The target is a bacterial DUF2218 domain-containing protein.

Target sequence: MPRSIATVTTENASRYLRQLCKHWSHRFAVEYDPEDLRQGFIDFGDGRRKVWLTAEGTLLTLTASDEQAEGLPELEVIVAKHIQRFAFKEELEFVWKPES

Starting minibinder: SDEEEIERAFREVEEVIEFLLEVKKYSLEEQLATLEMIRRLLKILSNYMRIRAVRNAMEYLNEALRDLVNFTKGKFGREYVKEFEKDLPPKEPF

All structures and effects described here come from computation, and none was measured in the laboratory.

## Variant 1: E7R and F10R

Together, E7R and F10R are predicted to diminish binding sharply. On the binder's helix 1, Phe10 rests against target Phe88 and Lys89, while Glu7 just grazes that lysine. The variant cannot be placed reliably, but it plausibly suffers from losing an aromatic contact and bringing positive charge toward a lysine.

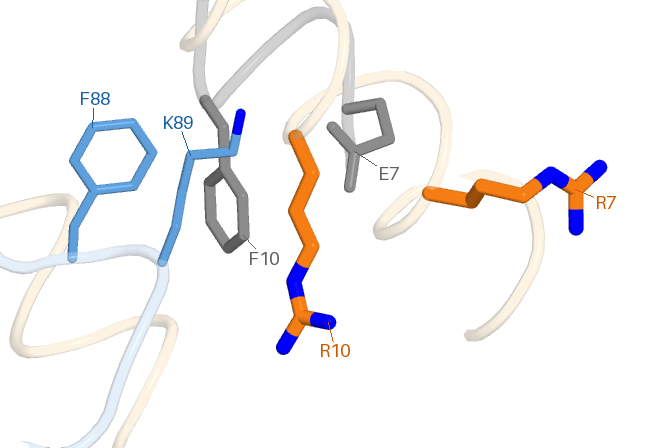
F10R and E7R beside target Phe88 and Lys89, with old side chains in gray, new ones in orange and target residues in blue. The close-ups each come from a single predicted structure, whose polar contacts are dashed; some don't hold up in repeat predictions, and the text doesn't count them.

## Variant 2: E14D and E18D

With E14D and E18D on helix 1, the starting design is much less likely to bind, by the model. Binder Asp14 keeps the contacts with target Phe88 and Lys89 and adds a salt bridge to Arg15. Binder Asp18 loses the glutamate's salt bridge to target Arg18 and hydrogen bond to Gln19. Charge is conserved, so shorter reach may matter, though neither replacement can be blamed alone.

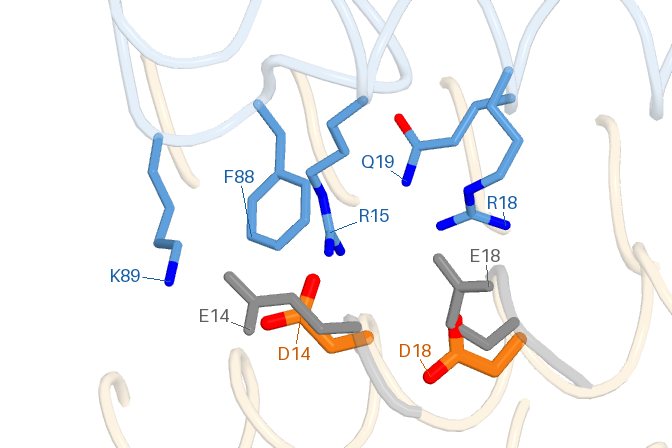
E14D and E18D with target Arg15, Arg18, Gln19, Phe88 and Lys89.

## Variant 3: E18R and L20F

A large drop in binding is predicted for E18R with L20F. The new arginine gives up the glutamate's links to target Arg18 and Gln19, understandably for a positive charge near another. Binder Leu20 only brushes target His26, and phenylalanine finds no lasting partner. Its helix 1 neighbor Leu21 shifts from target Gln19 and Lys22 to Arg18.

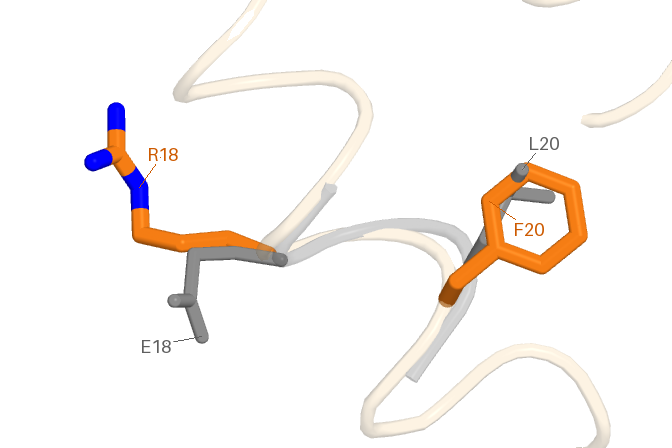
E18R and L20F, with the old binder superimposed on the new pose.

## Variant 4: V13D and A57M

The model finds the V13D, A57M variant less likely to bind. Binder Val13 on helix 1 and Ala57 on helix 3 both touch target Phe88. The variant sits differently, with Asp13 hydrogen-bonding to target His23, Trp24 and His82, and Met57 making no persistent contact. The new polar bonds apparently do not repay the lost nonpolar packing.

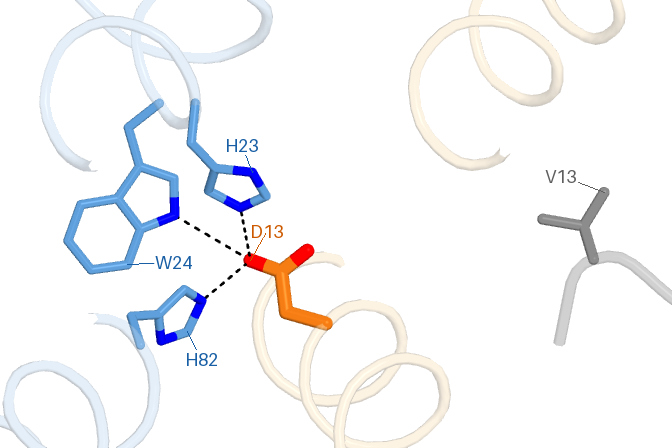
V13D with target His23, Trp24 and His82, the old binder overlaid on the new pose.

## Variant 5: R52Y and F94I

R52Y and F94I leave predicted binding essentially unchanged, and neither is kept. On helix 3, Tyr52 trades the arginine's salt bridge with target Glu91 for a hydrogen bond. At the binder's tail, Ile94 loses the phenylalanine's contact with target Ile78, which seems to contribute little in this design.

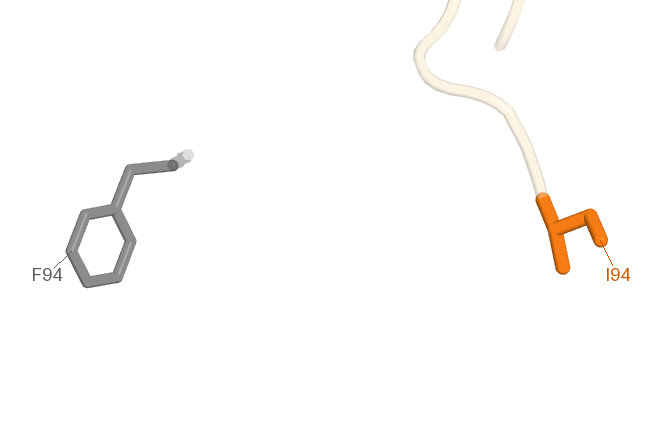
F94I, with the old binder superimposed on the new pose.

## Variant 6: E7W and V13A

Combining E7W with V13A is predicted to diminish binding. Binder Trp7 skims target Lys89 much as glutamate does, and Ala13 still meets target Phe88. Further along helix 1, Ile17 moves from target Phe86 to Arg15, and Glu18 releases target Arg18 and Gln19. The smaller alanine may let the helix settle less favorably.

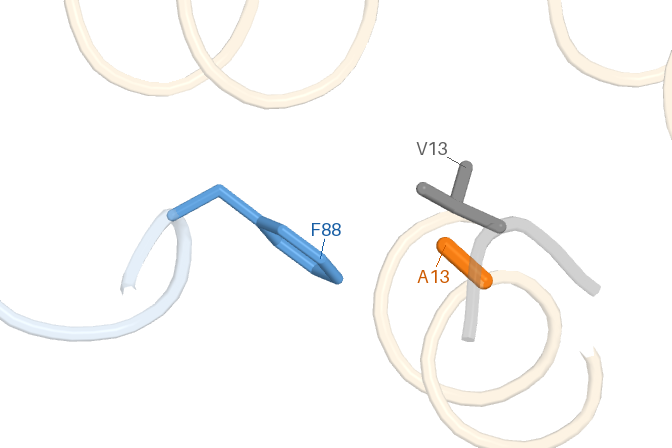
V13A next to target Phe88.

## Variant 7: E18D and E63M

E18D with E63M makes the design more likely to bind, by the model. On helix 3, Glu63 lies against target Arg85, whereas Met63 also reaches His23 and Phe86, ring surfaces that should suit a flexible, nonpolar chain. Binder Asp18 now pairs with target Arg15, and binder Glu22 takes over target Arg18, although binder Leu21 leaves target His23 and His26. E18D also appears in variant 2, so its effect may depend on context. Both replacements pass into the current lead.

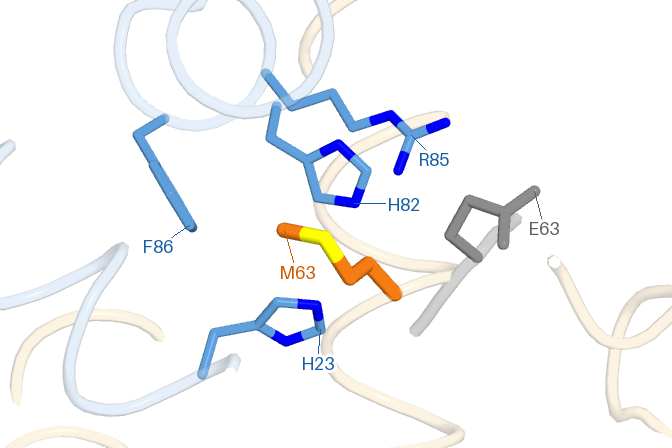
E63M among target His23, His82, Arg85 and Phe86.

## Variant 8: M63R and E92D

Against the current lead, M63R and E92D are predicted to diminish binding greatly. Binder Arg63 exchanges the methionine's packing for a positive charge close to target Arg85. In the tail, Glu92 forms salt bridges with target Lys81 and Arg85 and a backbone hydrogen bond with Arg27, none of which Asp92 maintains. Repulsion and lost reach probably both contribute.

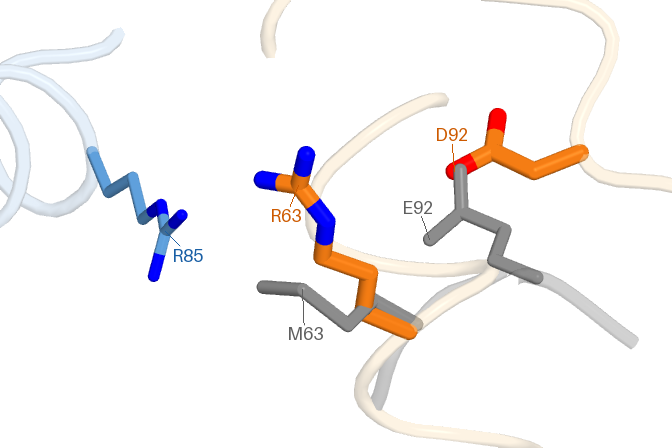
M63R and E92D with target Arg85, the old binder overlaid on the new pose.

## Variant 9: E14W and Y60Q

The variant carrying E14W and Y60Q is far less likely to bind, by the model. Binder Trp14 spreads over target Asn12, Arg15, Phe88 and Lys89 but forfeits the salt bridge to Arg15. Binder Tyr60 covers target Arg85 and Phe86, while Gln60 leaves Arg85, touches Phe86 and Phe88, and hydrogen-bonds to Gln19. The added contacts seem a poor exchange for a charge pair and the tyrosine ring.

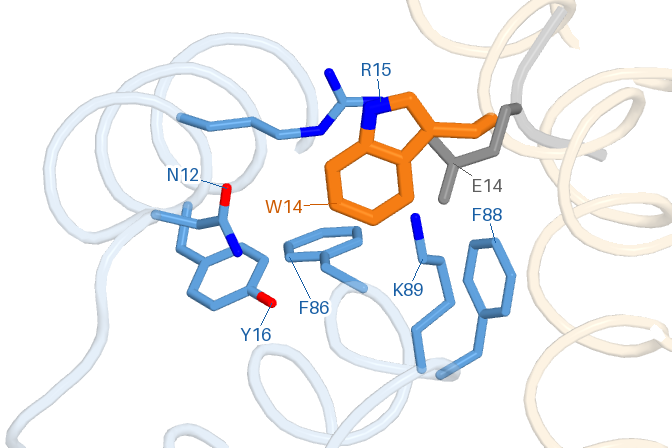
E14W with target Asn12, Arg15, Tyr16, Phe86, Phe88 and Lys89.

## Variant 10: V23I and K82E

Predicted binding falls with V23I and K82E. Binder residue 23 only brushes target Lys22 in either form, and residue 82 on helix 4 has no regular target partner. Binder Asp18 loses its salt bridge to target Arg15, but the contacts at the replaced positions do not explain the result.

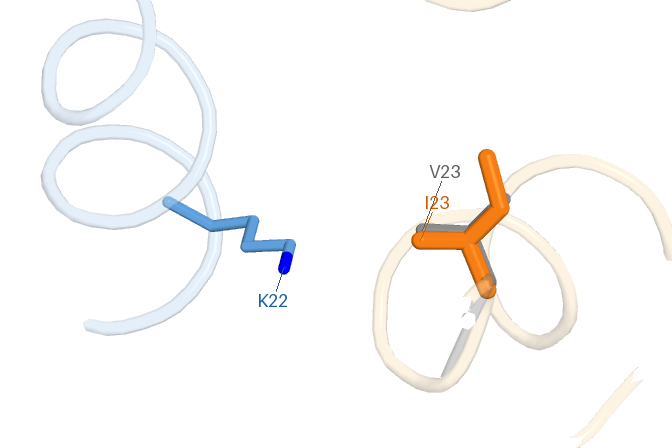
V23I near target Lys22.

## Variant 11: I17V and P93D

With I17V and P93D, the design is about as likely to bind as before, by the model, and the current lead stands. Binder Val17 keeps target Gln19 but no longer reaches Phe88. In the tail, Asp93 preserves the proline's hydrogen bond to target Arg27, a backbone interaction that need not depend on the side chain.

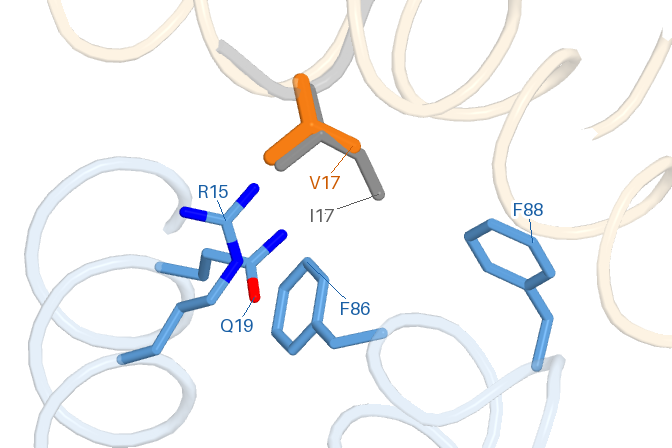
I17V with target Arg15, Gln19, Phe86 and Phe88.

## Variant 12: L21E and N56M

L21E and N56M are predicted to diminish binding steeply. Binder Leu21 nestles against target Arg18 and Gln19, while Glu21 contacts only Lys22, and neighboring binder Glu22 loses its salt bridge to target Arg18. On helix 3, Met56 keeps target Phe88 and adds Gln84. Charging a packing position looks the likelier cause, though it is not tested alone.

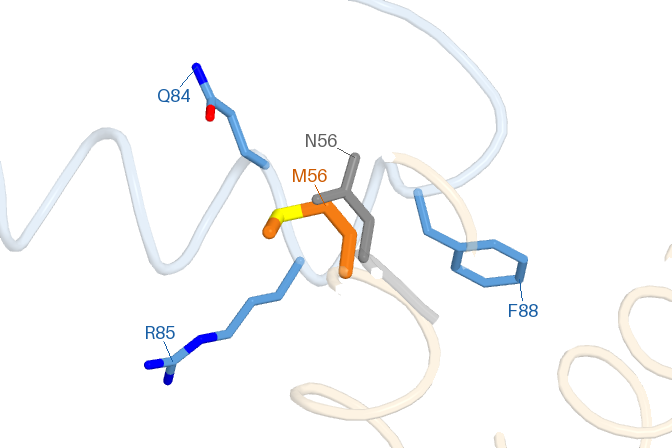
N56M with target Gln84, Arg85 and Phe88.

## Variant 13: R52H and F94V

By the model, R52H with F94V leaves the design much less likely to bind. Binder His52 holds target Glu91 by a hydrogen bond in place of a salt bridge. In the current lead, Phe94 sits among target Trp24, Phe28, Phe44, Arg49 and Ile78, and Val94 lets go of them all. That pocket is much more fully engaged than in the starting design, which may explain the contrast with variant 5.

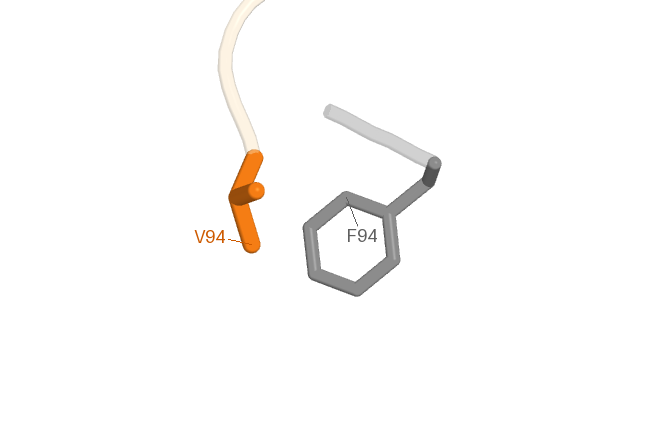
F94V, with the old binder superimposed on the new pose.

## Variant 14: Y60Q and D67L

The helix 3 pair Y60Q and D67L is predicted to diminish binding severely. It removes the tyrosine ring from target Arg85 and Phe86, along with the aspartate that hydrogen-bonds to target His23. No dependable arrangement emerges, so the new contacts are unknown. Both Y60Q variants fare badly, suggesting, without proving, that the ring matters.

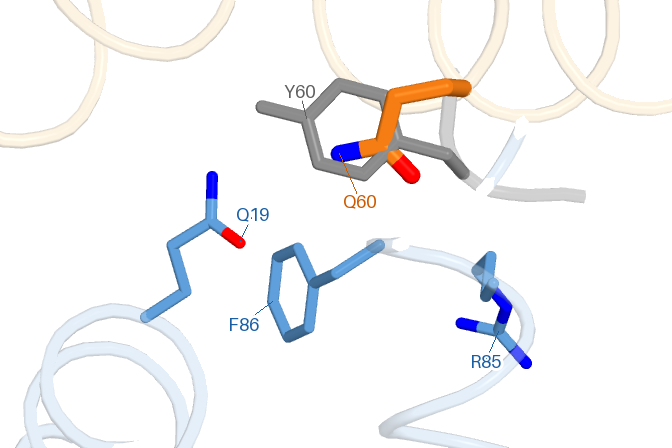
Y60Q with target Gln19, Arg85 and Phe86.

## Variant 15: K24E and A53M

K24E and A53M are predicted to boost binding. On helix 1, Lys24 has no stable partner, whereas Glu24 forms a salt bridge with target Lys22. On helix 3, Ala53 scarcely reaches target Phe88, while the longer Met53 lies along Lys89. Complementary charge and extra packing could each help, and both replacements join the current lead.

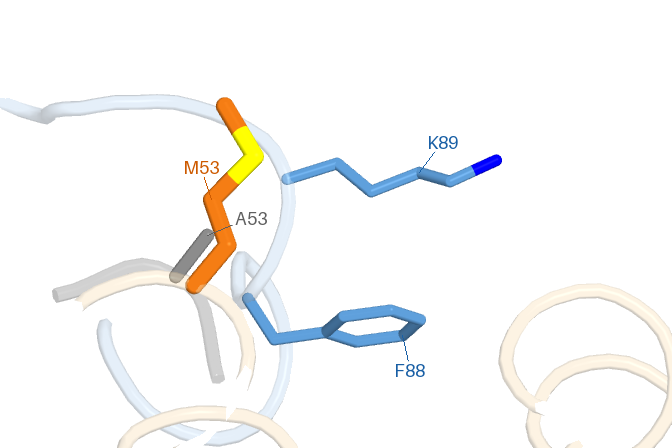
A53M beside target Phe88 and Lys89.

## Variant 16: I17M and N56L

Adding I17M and N56L makes the design more likely to bind, by the model. Binder Ile17 touches target Gln19 and Phe88, whereas Met17 lies against Phe86 and Phe88. Binder Leu56 retains the asparagine's contact with target Phe88 and adds Gln84. Binder Glu14 also switches its salt bridge from target Arg15 to Lys89. Better nonpolar cover for the target's rings is a reasonable explanation, and both replacements are kept.

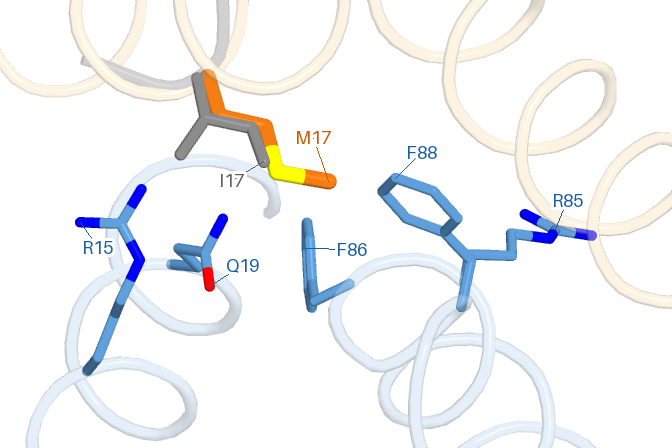
I17M with target Arg15, Gln19, Arg85, Phe86 and Phe88.

## Variant 17: R52Y and F94M

R52Y and F94M have little net effect on predicted binding and are not carried forward. Binder Tyr52 loses the salt bridge to target Glu91 and merely grazes Gln84. Binder Met94 still contacts target Phe28, Phe44, Arg49 and Ile78, so a long nonpolar chain apparently can stand in for the ring.

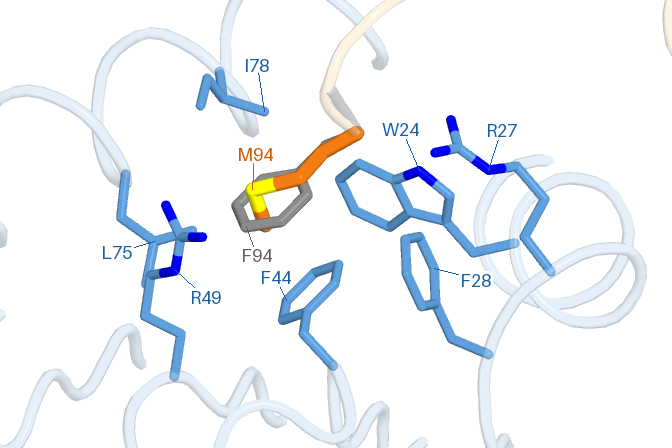
F94M among target Trp24, Arg27, Phe28, Phe44, Arg49, Leu75 and Ile78.

## Variant 18: A57V and E59R

On helix 3, A57V and E59R are predicted to diminish binding. Binder Val57 touches target Phe88 just as alanine does. Binder Arg59 still lies against target Arg85, but turns the glutamate's salt bridge into a meeting of like charges, probably the larger liability.

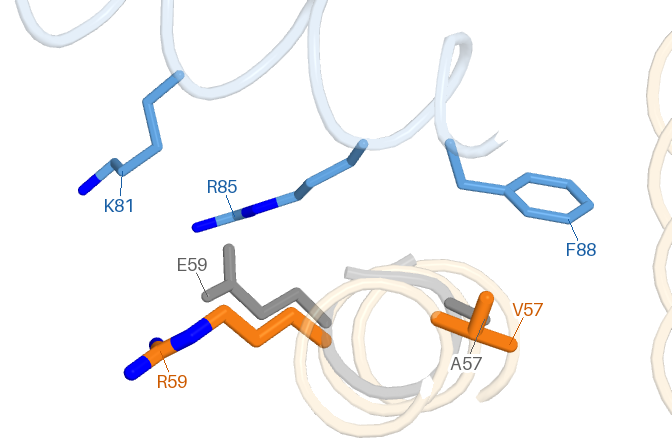
E59R and A57V with target Lys81, Arg85 and Phe88.

## What this target wants from a binder

The best design is variant 16, which carries I17M, E18D, K24E, A53M, N56L and E63M and is far more likely to bind than the start, by the model.

Final sequence: SDEEEIERAFREVEEVMDFLLEVEKYSLEEQLATLEMIRRLLKILSNYMRIRMVRLAMEYLNMALRDLVNFTKGKFGREYVKEFEKDLPPKEPF

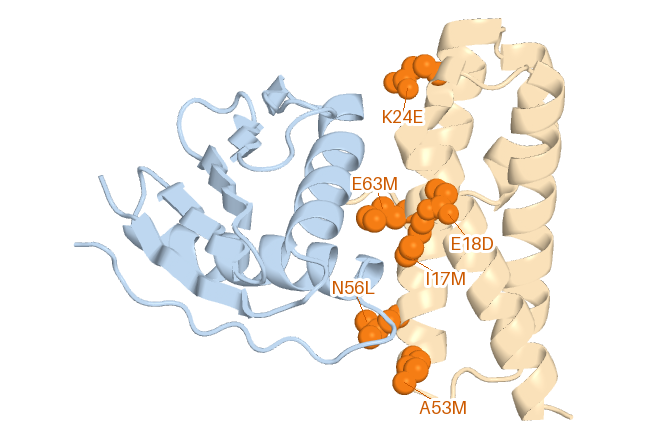
The final complex, with the target pale blue, the binder pale orange and side chains that differ from the start as orange spheres.

The predictions favor a nonpolar surround for target Phe86 and Phe88, supplied by binder Phe10, Val13 and Met17 on helix 1 and Leu56, Ala57, Tyr60 and Met63 on helix 3. Binder Leu21 and Met53 extend the packing at its edges. At binder position 94, phenylalanine or methionine suits the target pocket around Phe28, Phe44 and Ile78.

Around this core, the target's basic residues call for acids. Binder Glu14, Asp18, Glu22 and Glu24 meet target Lys89, Arg15, Arg18 and Lys22, respectively. Binder Glu59 and Glu92 pair with target Arg85, and binder Asp67 hydrogen-bonds to target His23. Binder position 52 appears to tolerate tyrosine, and position 93 aspartate.

Because the replacements come in pairs, individual preferences remain inferences. Still, the predictions argue against arginine at binder positions 10, 18, 59 and 63, acids at the packing positions 13 and 21, glutamine in place of Tyr60, and a small side chain at 94 once the tail occupies its pocket.